The binder covers a patch of its target, an endonuclease domain-containing protein from Cardiobacterium, where a β-strand lies among helices and loops. The binder is a 123-residue nanobody. All structures and effects described here come from computational prediction and assessment of the interface, not from measurement.

Target sequence: MRTRRNEKLQDYAQTLRHNMTDTERCLWQKIRGGQRGNIKFRRQYVIGNYIADFAAPEIHLIIELDGGQHAERQFYDQQRSLFLQSQGYRVLRFWNHDVLQRTDAVLAEILKYCAI

Starting nanobody: QVQLVESGGGLAKPGGSLRLSCVATGTIIRNYFLGWYRQAPGKDRELVAEINNNRKPRYADSVKGRFTISRDDAKNAVYLQMSDLKSEDTAVYYCNIQPGTITFGSRGKGNYWGQGTRVTVSS

A model of the two together, with the target as the first chain:
């Protein structure tokens, strides 16, 4: 059952990779291909029971995009964040409007965590 | 109000050891990433070591194998064991706690710094 559930999650992640939002497209075009510090980012990255919007596993960094969801997501977001952190990941969250309207500032924030 | 209080700095000889301690009050550190940074005169503050809430550490290359970061969530504390000290380790060392999840535009909410403790390594 766990193996079959993971296969379904991988299938769903593949579907999400084919259906990029405008915000995902905007950010992906700026971080793909190692163009930010030679760091390899992946989209719709499966980890445990979750799919992260973007991940750089080499540096344990996850990027999450948010469309302004509300209180119902706070419990899910808390549990998601605790799990991701328990796996050693730092999670950066950006509002969609910031990615689209303040793209250079978003990229500068991401770059802060690409070096050590 | 959140406060971080460092201790354990001082003078050491090359090859010596020091143990830095940082105790947090006003918050519970369990879900924070904990770090030690340092700033030498005329240089920018740099990350020395960080430990996440799953106890996974990471280190600057210049201190790997010599320094060990640890955390004690029950005592609300983070430590830096420094061994094989070198003159280039001379700096003010700062304790830091940060949320493992950072929301852009939150202006460092949940990001706290100590006052610093001086470490001097000289013959």
């Amino acid at each position: 059952m766990r193996t079959r559930r993971n296969e379904k999650l991988q299938d769903y992640a593949q579907t999400l990779r084919h259906n990029m939002t405008d915000t995902e497209r905007c950010l992906w075009q700026k971080i793909r291909g190692g163009q930010r510090g030679n760091i390899k980012f992946r989209r719709q990255y499966v980890i445990g029971n979750y799919i992260a919007d973007f991940a750089a596993p080499e540096i344990h960094l996850i990027i999450e995009l948010d469309g302004g969801q509300h209180a119902e997501r706070q419990f899910y977001d808390q549990q998601r964040s605790l799990f991701l952190q328990s796996q050693g990941y730092r999670v950066l969250r950006f509002w969609n409007h910031d990615v689209l309207q303040r793209t250079d500032a978003v990229l500068a924030e991401i770059l802060k965590y690409c070096a050590i | 109000q959140v406060q971080l209080v460092e201790s354990g700095g001082g003078l050491a000889k090359p090859g010596g050891s020091l143990r830095l301690s940082c105790v947090a009050t006003g918050t519970i550190i369990r879900n924070y990433f904990l770090g030690w940074y340092r700033q030498a005169p005329g240089k920018d503050r740099e990350l020395v070591a960080e430990i996440n809430n799953n106890r996974k550490p990471r280190y600057a290359d210049s201190v790997k194998g010599r320094f060990t970061i640890s955390r004690d969530d029950a005592k609300n504390a983070v430590y830096l064991q420094m061994s094989d000290l070198k003159s280039e380790d001379t700096a003010v060392y700062y304790c830091n706690i940060q949320p493992g999840t950072i929301t852009f535009g939150s202006r460092g909410k949940g990001n706290y710094w100590g006052q610093g403790t001086r470490v001097t390594v000289s013959s």

Residues are numbered sequentially along each chain, without an antibody numbering scheme. In the starting design, which serves as the first lead, the nanobody's CDR3 loop pairs backbone to backbone with target Val91 and Arg93, while side chains from all three CDRs gather around target Arg90.

## Design 1: F33P/R58H

Binder Phe33, in CDR1, rests against target Gln85 and Arg90. Binder Arg58, in CDR2, touches target Ile116 and lies near the like charge of target Arg90. Engineered into the current lead, F33P/R58H is predicted to loosen binding greatly.

No reliable binding pose emerges. Proline may distort CDR1 as well as removing an aromatic surface, but its effect cannot be separated from that of the histidine.

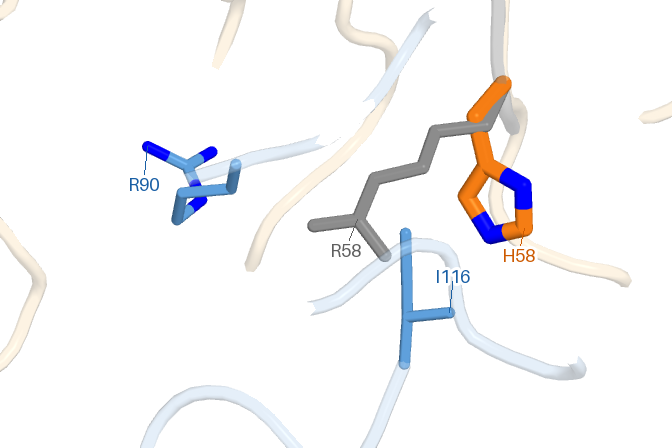
R58H is laid onto the earlier pose, with the old side chain gray, the new one orange, and target Arg90 and Ile116 blue. Here and below, any dashes link polar atoms that lie close in one sampled model; the description keeps to bonds found in a majority of the models.

## Design 2: F104R

Binder Phe104, in CDR3, shares a backbone hydrogen bond with target Arg93 and nestles among target Phe94, Asp98, Arg102, Ala105, Val106 and Glu109. For the F104R variant, the modelled interface binds far worse.

The nanobody again cannot be placed with confidence. A charged, flexible side chain probably suits this partly hydrophobic site poorly.

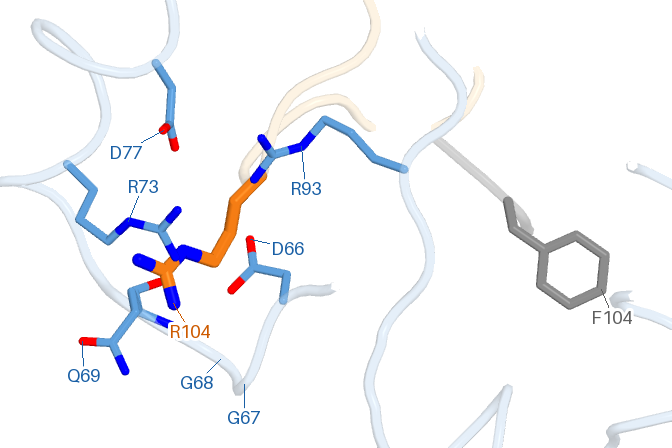
F104R is laid onto the earlier pose, with target residues including Asp66, Gln69, Arg73, Asp77 and Arg93.

## Design 3: G100T

Binder Gly100, in CDR3, makes a backbone hydrogen bond with target Val91. G100T is expected to strengthen the complex greatly, and this design becomes the current lead.

Thr100 keeps the backbone bond while touching and hydrogen-bonding to target Gln85, which loses its bond to binder Thr101. Binder Asn31 also gains contact with that glutamine, and binder Phe33 and Asn54 reach target Gly88. Threonine offers both a hydroxyl and a methyl group, so it plausibly fills space that glycine leaves empty and helps seat the neighbouring loops.

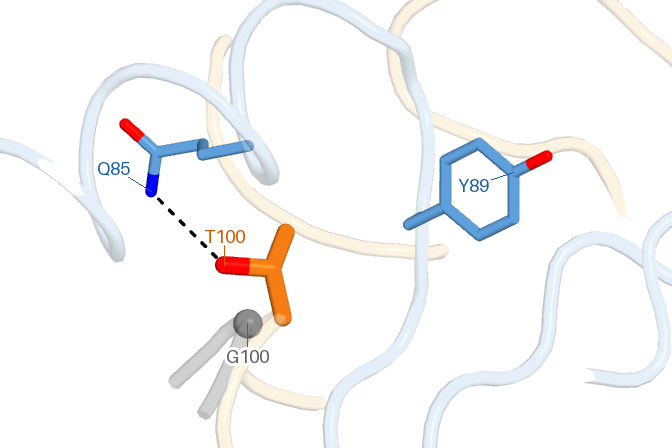
G100T is shown with target Gln85 and Tyr89.

## Design 4: N31P/E50R

Binder Asn31, in CDR1, touches target Gln85, and binder Glu50, in CDR2, forms a salt bridge with target Arg90. Introduced into the current lead, N31P/E50R loosens predicted binding.

Pro31 hydrogen-bonds through its backbone to target Gln85. Arg50 touches target Ile116 and bonds to its backbone, but brings positive charge close to target Arg90. Binder Arg58 loses a hydrogen bond to the backbone of target Tyr113. Trading attraction for repulsion is a likely cost, though the proline may contribute.

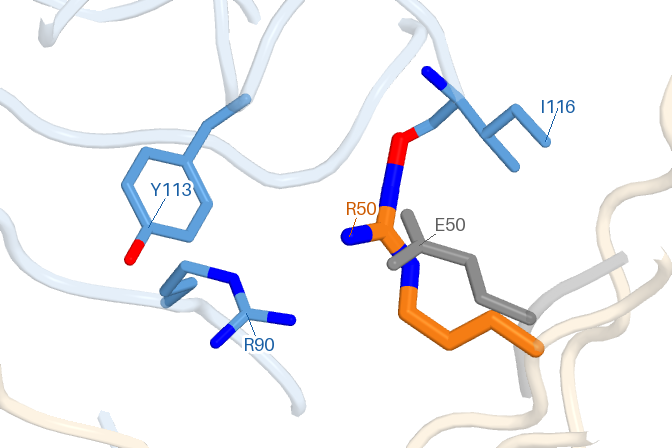
E50R is shown with target Arg90, Tyr113 and Ile116.

## Design 5: T101I

Binder Thr101, in CDR3, lies against target Val91 and Arg93. For the T101I variant, the computed interface binds about as well, and the lead is unchanged.

Ile101 touches target Ser81 and Arg93, and binder Ile102 gains contact with target Arg90. The gains and losses seem to balance, suggesting that the hydroxyl is dispensable here.

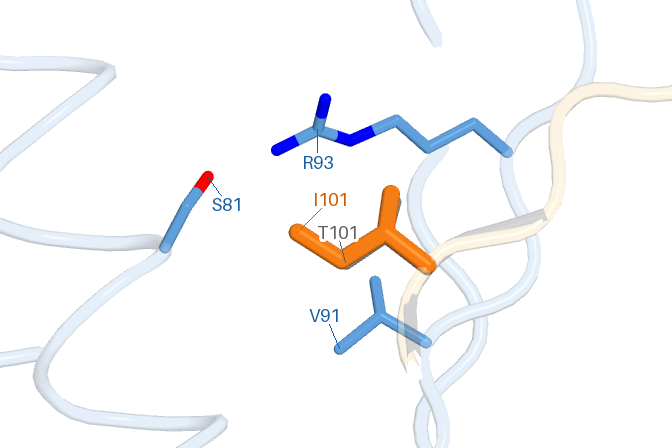
T101I is shown with target Ser81, Val91 and Arg93.

## Design 6: N54R/Q98S

Binder Asn54, in CDR2, hydrogen-bonds to the backbone of target Ser86 and touches target Gly88. Binder Gln98, in CDR3, hydrogen-bonds to target Arg90. N54R/Q98S is expected to strengthen the complex, and both substitutions join the current lead.

Arg54 gives up its hydrogen bond and lies along target Gln87 and Gly88. Ser98 still bonds to target Arg90, which binder Ile102 now touches, while binder Thr101 leaves target Val91. Arginine may cover more surface, and serine may make its bond with less flexibility to lose, but neither is tested alone.

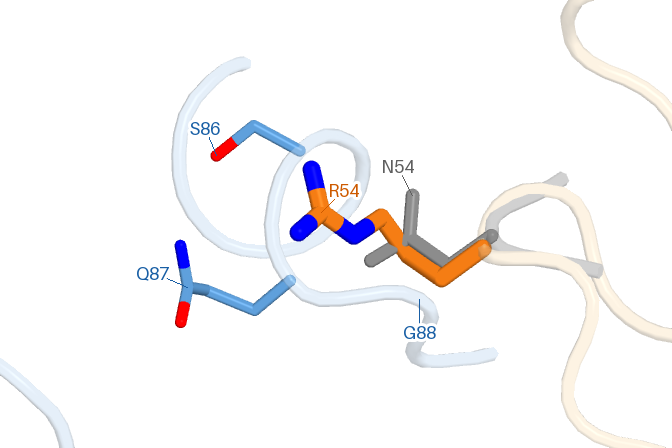
N54R is shown with target Ser86, Gln87 and Gly88.

## Design 7: R58S/S98G

Binder Arg58 touches target Ile59 and Ile116 and bonds to the backbone of target Tyr113. It also lies near target Arg90, the hydrogen-bond partner of binder Ser98. Built into the current lead, R58S/S98G is predicted to loosen binding sharply.

Ser58 retains only target Ile116, and Gly98 hardly reaches target Arg90. Binder Thr100 loses its bond to target Gln85. New hydrogen bonds from binder Pro99 and Thr101, and the removal of a like charge, apparently cannot make up for shortening both side chains.

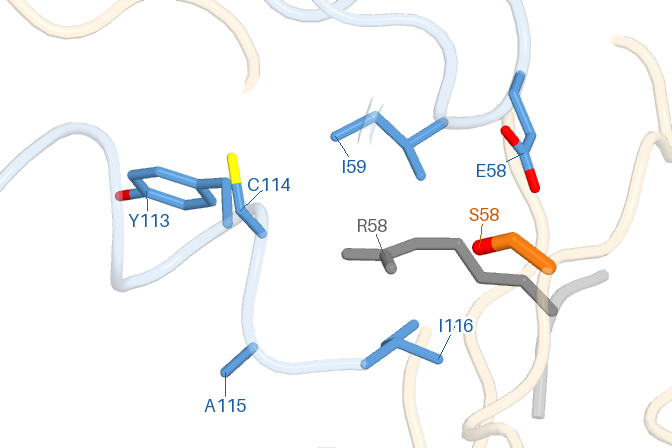
R58S is shown with target residues including Ile59, Tyr113 and Ile116.

## Design 8: Y59F/T103S

Binder Tyr59, in CDR2, only grazes target Ile116, as binder Thr103, in CDR3, does target Arg93. For the Y59F/T103S variant, the modelled interface binds much the same, and neither substitution is kept.

Both new residues remain marginal contacts. The deleted hydroxyl and methyl groups probably do little at the interface.

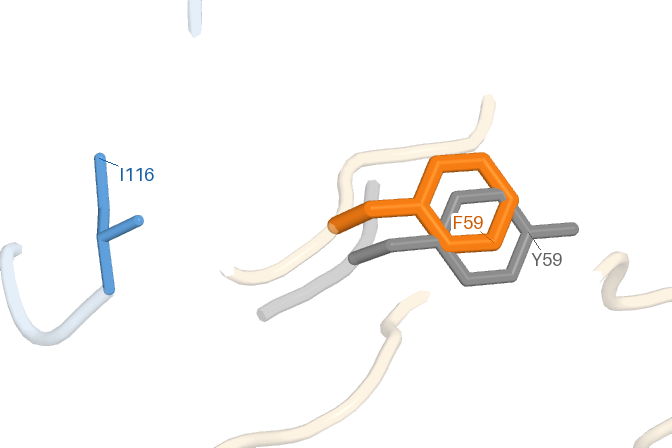
Y59F is shown with target Ile116.

## Design 9: E50G/T100D

Binder Glu50 supplies the salt bridge to target Arg90, while binder Thr100 bonds to target Gln85 and the backbone of target Val91. E50G/T100D is expected to weaken the complex severely.

The prediction yields no trustworthy pose. Glycine cannot form the salt bridge, and aspartate may be costly to shield from water where a neutral threonine fits. Either could be responsible.

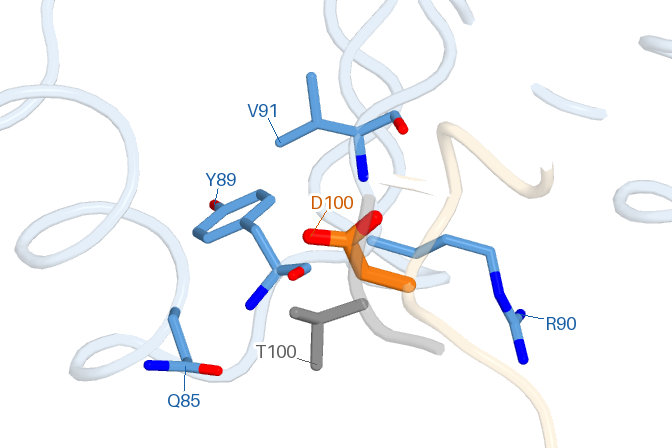
T100D is laid onto the earlier pose, with target Gln85, Tyr89, Arg90 and Val91.

## Design 10: T100G/I102Y

Binder Thr100 engages target Gln85. Further along CDR3, Ile102 sits against target Arg90, Leu92 and Tyr113 and pairs with the backbone of target Val91 and Arg93. Engineered into the current lead, T100G/I102Y loosens predicted binding.

Backbone pairing survives, but Gly100 loses target Gln85. Tyr102 keeps target Leu92 and exchanges target Arg90 and Tyr113 for Glu109. The cost could come from the missing threonine, the bulkier ring or both.

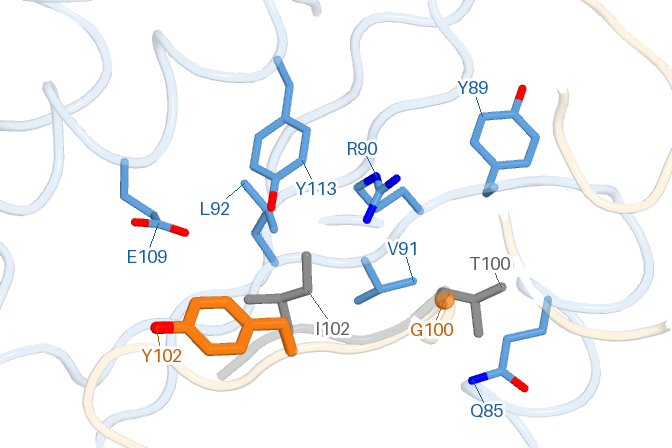
I102Y and T100G are shown with target residues including Gln85, Arg90, Leu92, Glu109 and Tyr113.

## Design 11: T100G

Binder Thr100, which touches and bonds to target Gln85, now reverts to glycine alone. For the T100G variant, the computed interface binds worse.

Gly100 keeps only the backbone bond to target Val91. Binder Thr101 takes over the bond to target Gln85, but binder Asn31 and Phe33 lose contact with target Gln85 and Gly88, respectively. This largely reverses design 3, supporting the idea that threonine helps seat CDR1. It also means that the loss in design 10 need not come from the tyrosine.

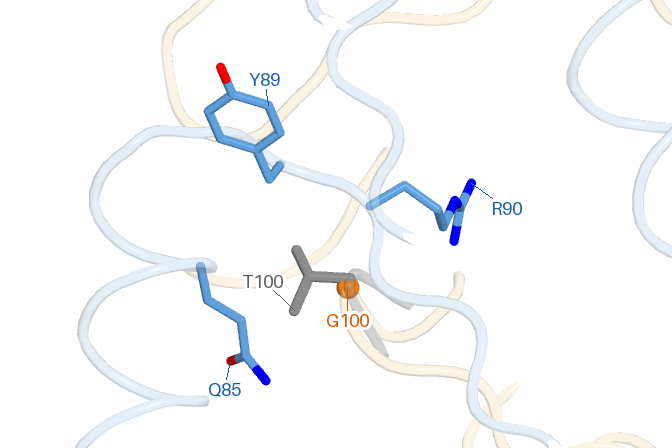
T100G is shown with target Gln85, Tyr89 and Arg90.

## Design 12: F104L

The ring of binder Phe104 lies between target Phe94 and the target stretch from Asp98 to Glu109. F104L is expected to weaken the complex.

Leu104 still touches target Phe94, Asp98, Ala105 and Val106, but loses target Arg102, Glu109 and the backbone bond to Arg93. Leucine seems to occupy the same site less fully, with no new interaction in return.

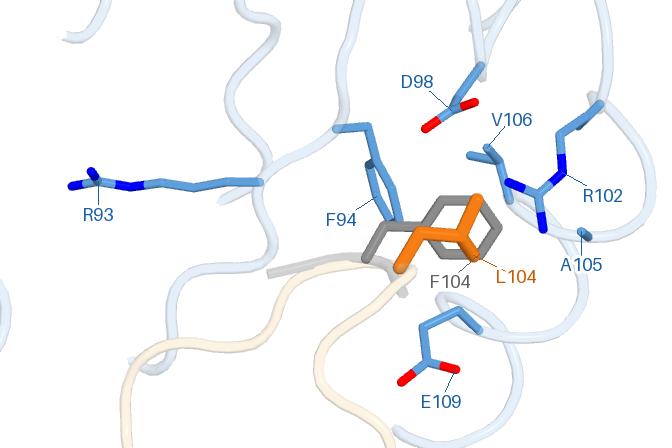
F104L is shown with target residues including Arg93, Phe94, Arg102 and Glu109.

## Design 13: S98Y

Binder Ser98 hydrogen-bonds to target Arg90. Placed in the current lead, S98Y is predicted to loosen binding greatly.

Tyr98 leans on target Arg90 without bonding to it, and binder Ile102 loses contact with that arginine, although other contacts appear elsewhere. Since glutamine and serine both make the bond, this position probably needs a well-placed oxygen, which tyrosine's long, rigid side chain fails to supply.

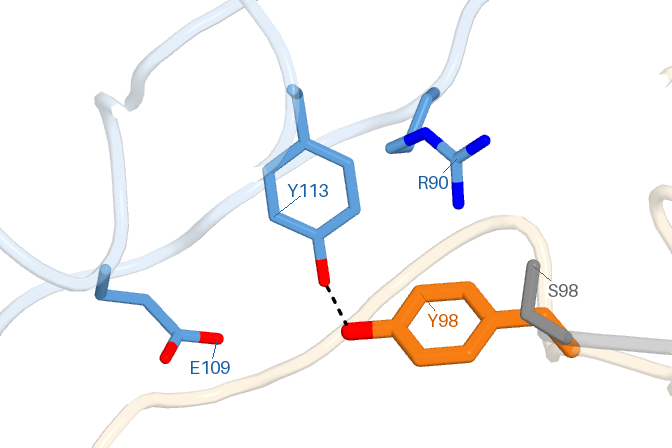
S98Y is shown with target Arg90, Glu109 and Tyr113.

## Design 14: N52G/T101A

Binder Asn52, in CDR2, touches target Gly88 and bonds to its backbone, while binder Thr101 rests on target Arg93. For the N52G/T101A variant, the modelled interface binds far worse.

Gly52 makes no lasting contact, and Ala101 merely brushes target Val91. CDR2 contacts shift: binder Asn53 switches its hydrogen bond from target Gln85 to Gly88, which binder Phe33 and Arg54 no longer touch. Asn52 may hold CDR2 in register, although the alanine could share the blame.

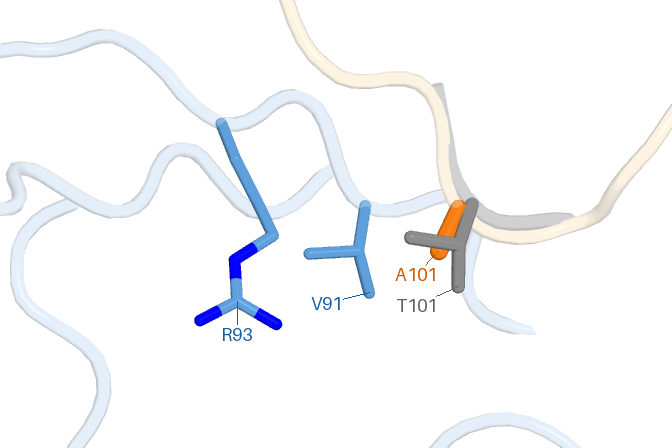
T101A is shown with target Val91 and Arg93.

## Design 15: T101I/F104P

Binder Thr101 touches target Arg93, and binder Phe104 bonds to that residue's backbone while filling the site beside target Phe94. T101I/F104P is expected to strengthen the complex, and both substitutions enter the current lead.

Ile101 meets target Ser81 and Gln85. Pro104, which has no amide hydrogen, loses the backbone bond but lies against target Arg93, Phe94 and Trp95. Binder Arg107 now bonds to the backbone of target Arg93, binder Pro99 bonds through its backbone to target Arg90, and binder Phe33 reaches target His60.

Proline may favor a CDR3 shape that compensates for the lost ring in a way leucine does not. T101I alone makes little difference in an earlier lead, which points to the proline or to the pair acting together.

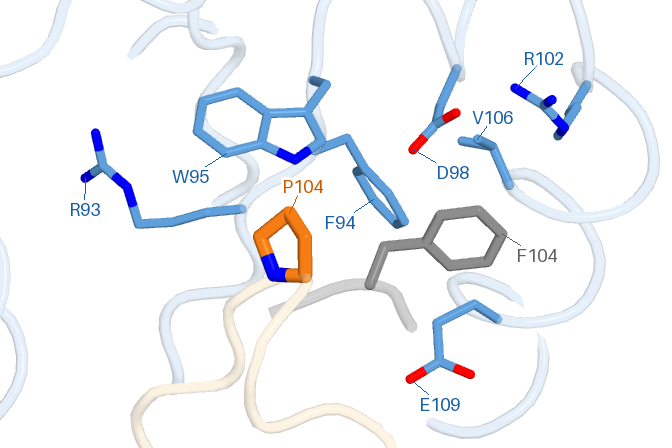
F104P is shown with target residues including Arg93, Phe94 and Trp95.

## Design 16: T100G/R107A

Binder Thr100 bonds to target Gln85. Binder Arg107, in CDR3, bonds to the backbone of target Arg93, touches target Phe94 and forms a salt bridge with target Glu109. Introduced into the current lead, T100G/R107A loosens predicted binding.

Gly100 retains only its backbone bond, and Ala107 scarcely reaches target Glu109. Both losses may matter, but T100G is unfavorable alone in design 11, so the arginine's contribution remains uncertain.

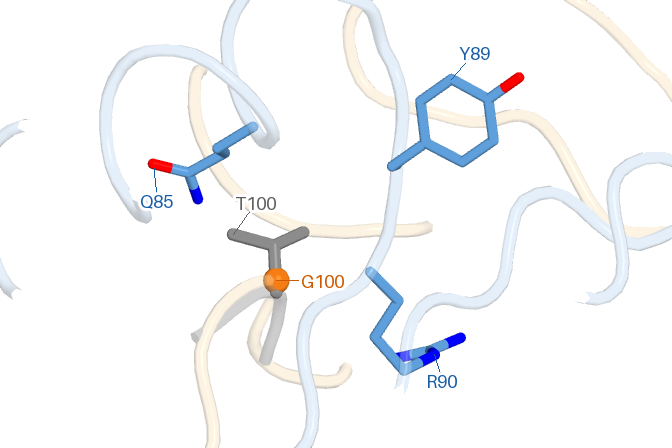
T100G is shown with target Gln85, Tyr89 and Arg90.

## The final design

Design 15 is the best overall, carrying N54R/Q98S/G100T/T101I/F104P. It is predicted to bind far better than the starting nanobody, and its interface is modelled with confidence.

Final sequence: QVQLVESGGGLAKPGGSLRLSCVATGTIIRNYFLGWYRQAPGKDRELVAEINNRRKPRYADSVKGRFTISRDDAKNAVYLQMSDLKSEDTAVYYCNISPTIITPGSRGKGNYWGQGTRVTVSS

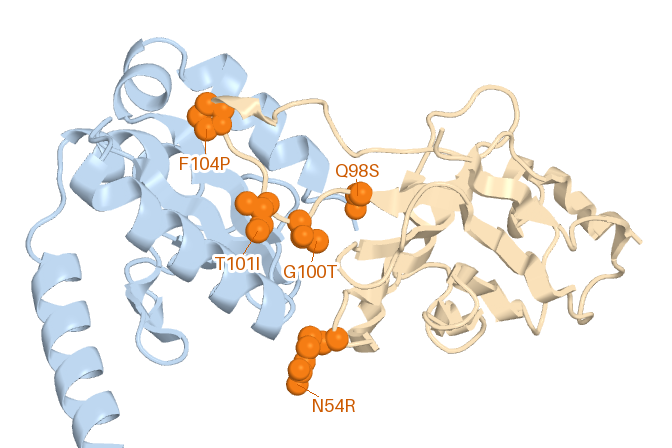
The whole final complex is shown with the target pale blue, the binder pale orange, and side chains that differ from the start as orange spheres.

## What this target wants from a binder

The predictions favor a CDR3 whose backbone pairs with target Val91 and Arg93 through binder positions 100 and 102. The best-supported side-chain preference is threonine at 100, small and neutral, bonding to target Gln85. Isoleucine at 102 supplies hydrophobic contact with target Leu92 and Tyr113, while binder position 101 accepts either threonine or isoleucine.

The favored models surround target Arg90 with an acid at binder position 50, a compact hydrogen-bond acceptor at 98 and an aromatic ring at 33. Binder Asn52 and Arg54 cover target Gly88, and binder Arg58 reaches target Ile59. Most of this evidence comes from paired substitutions, so the individual preferences are less certain.

Beside target Phe94, the predictions favor phenylalanine at binder position 104 or, better, proline together with Ile101, an arrangement in which binder Arg107 pairs with target Glu109. They argue against arginine or leucine at binder position 104, tyrosine at 98 and glycine at 100, and, more tentatively, against losing the acid at 50 or shortening the side chains at 52 and 58.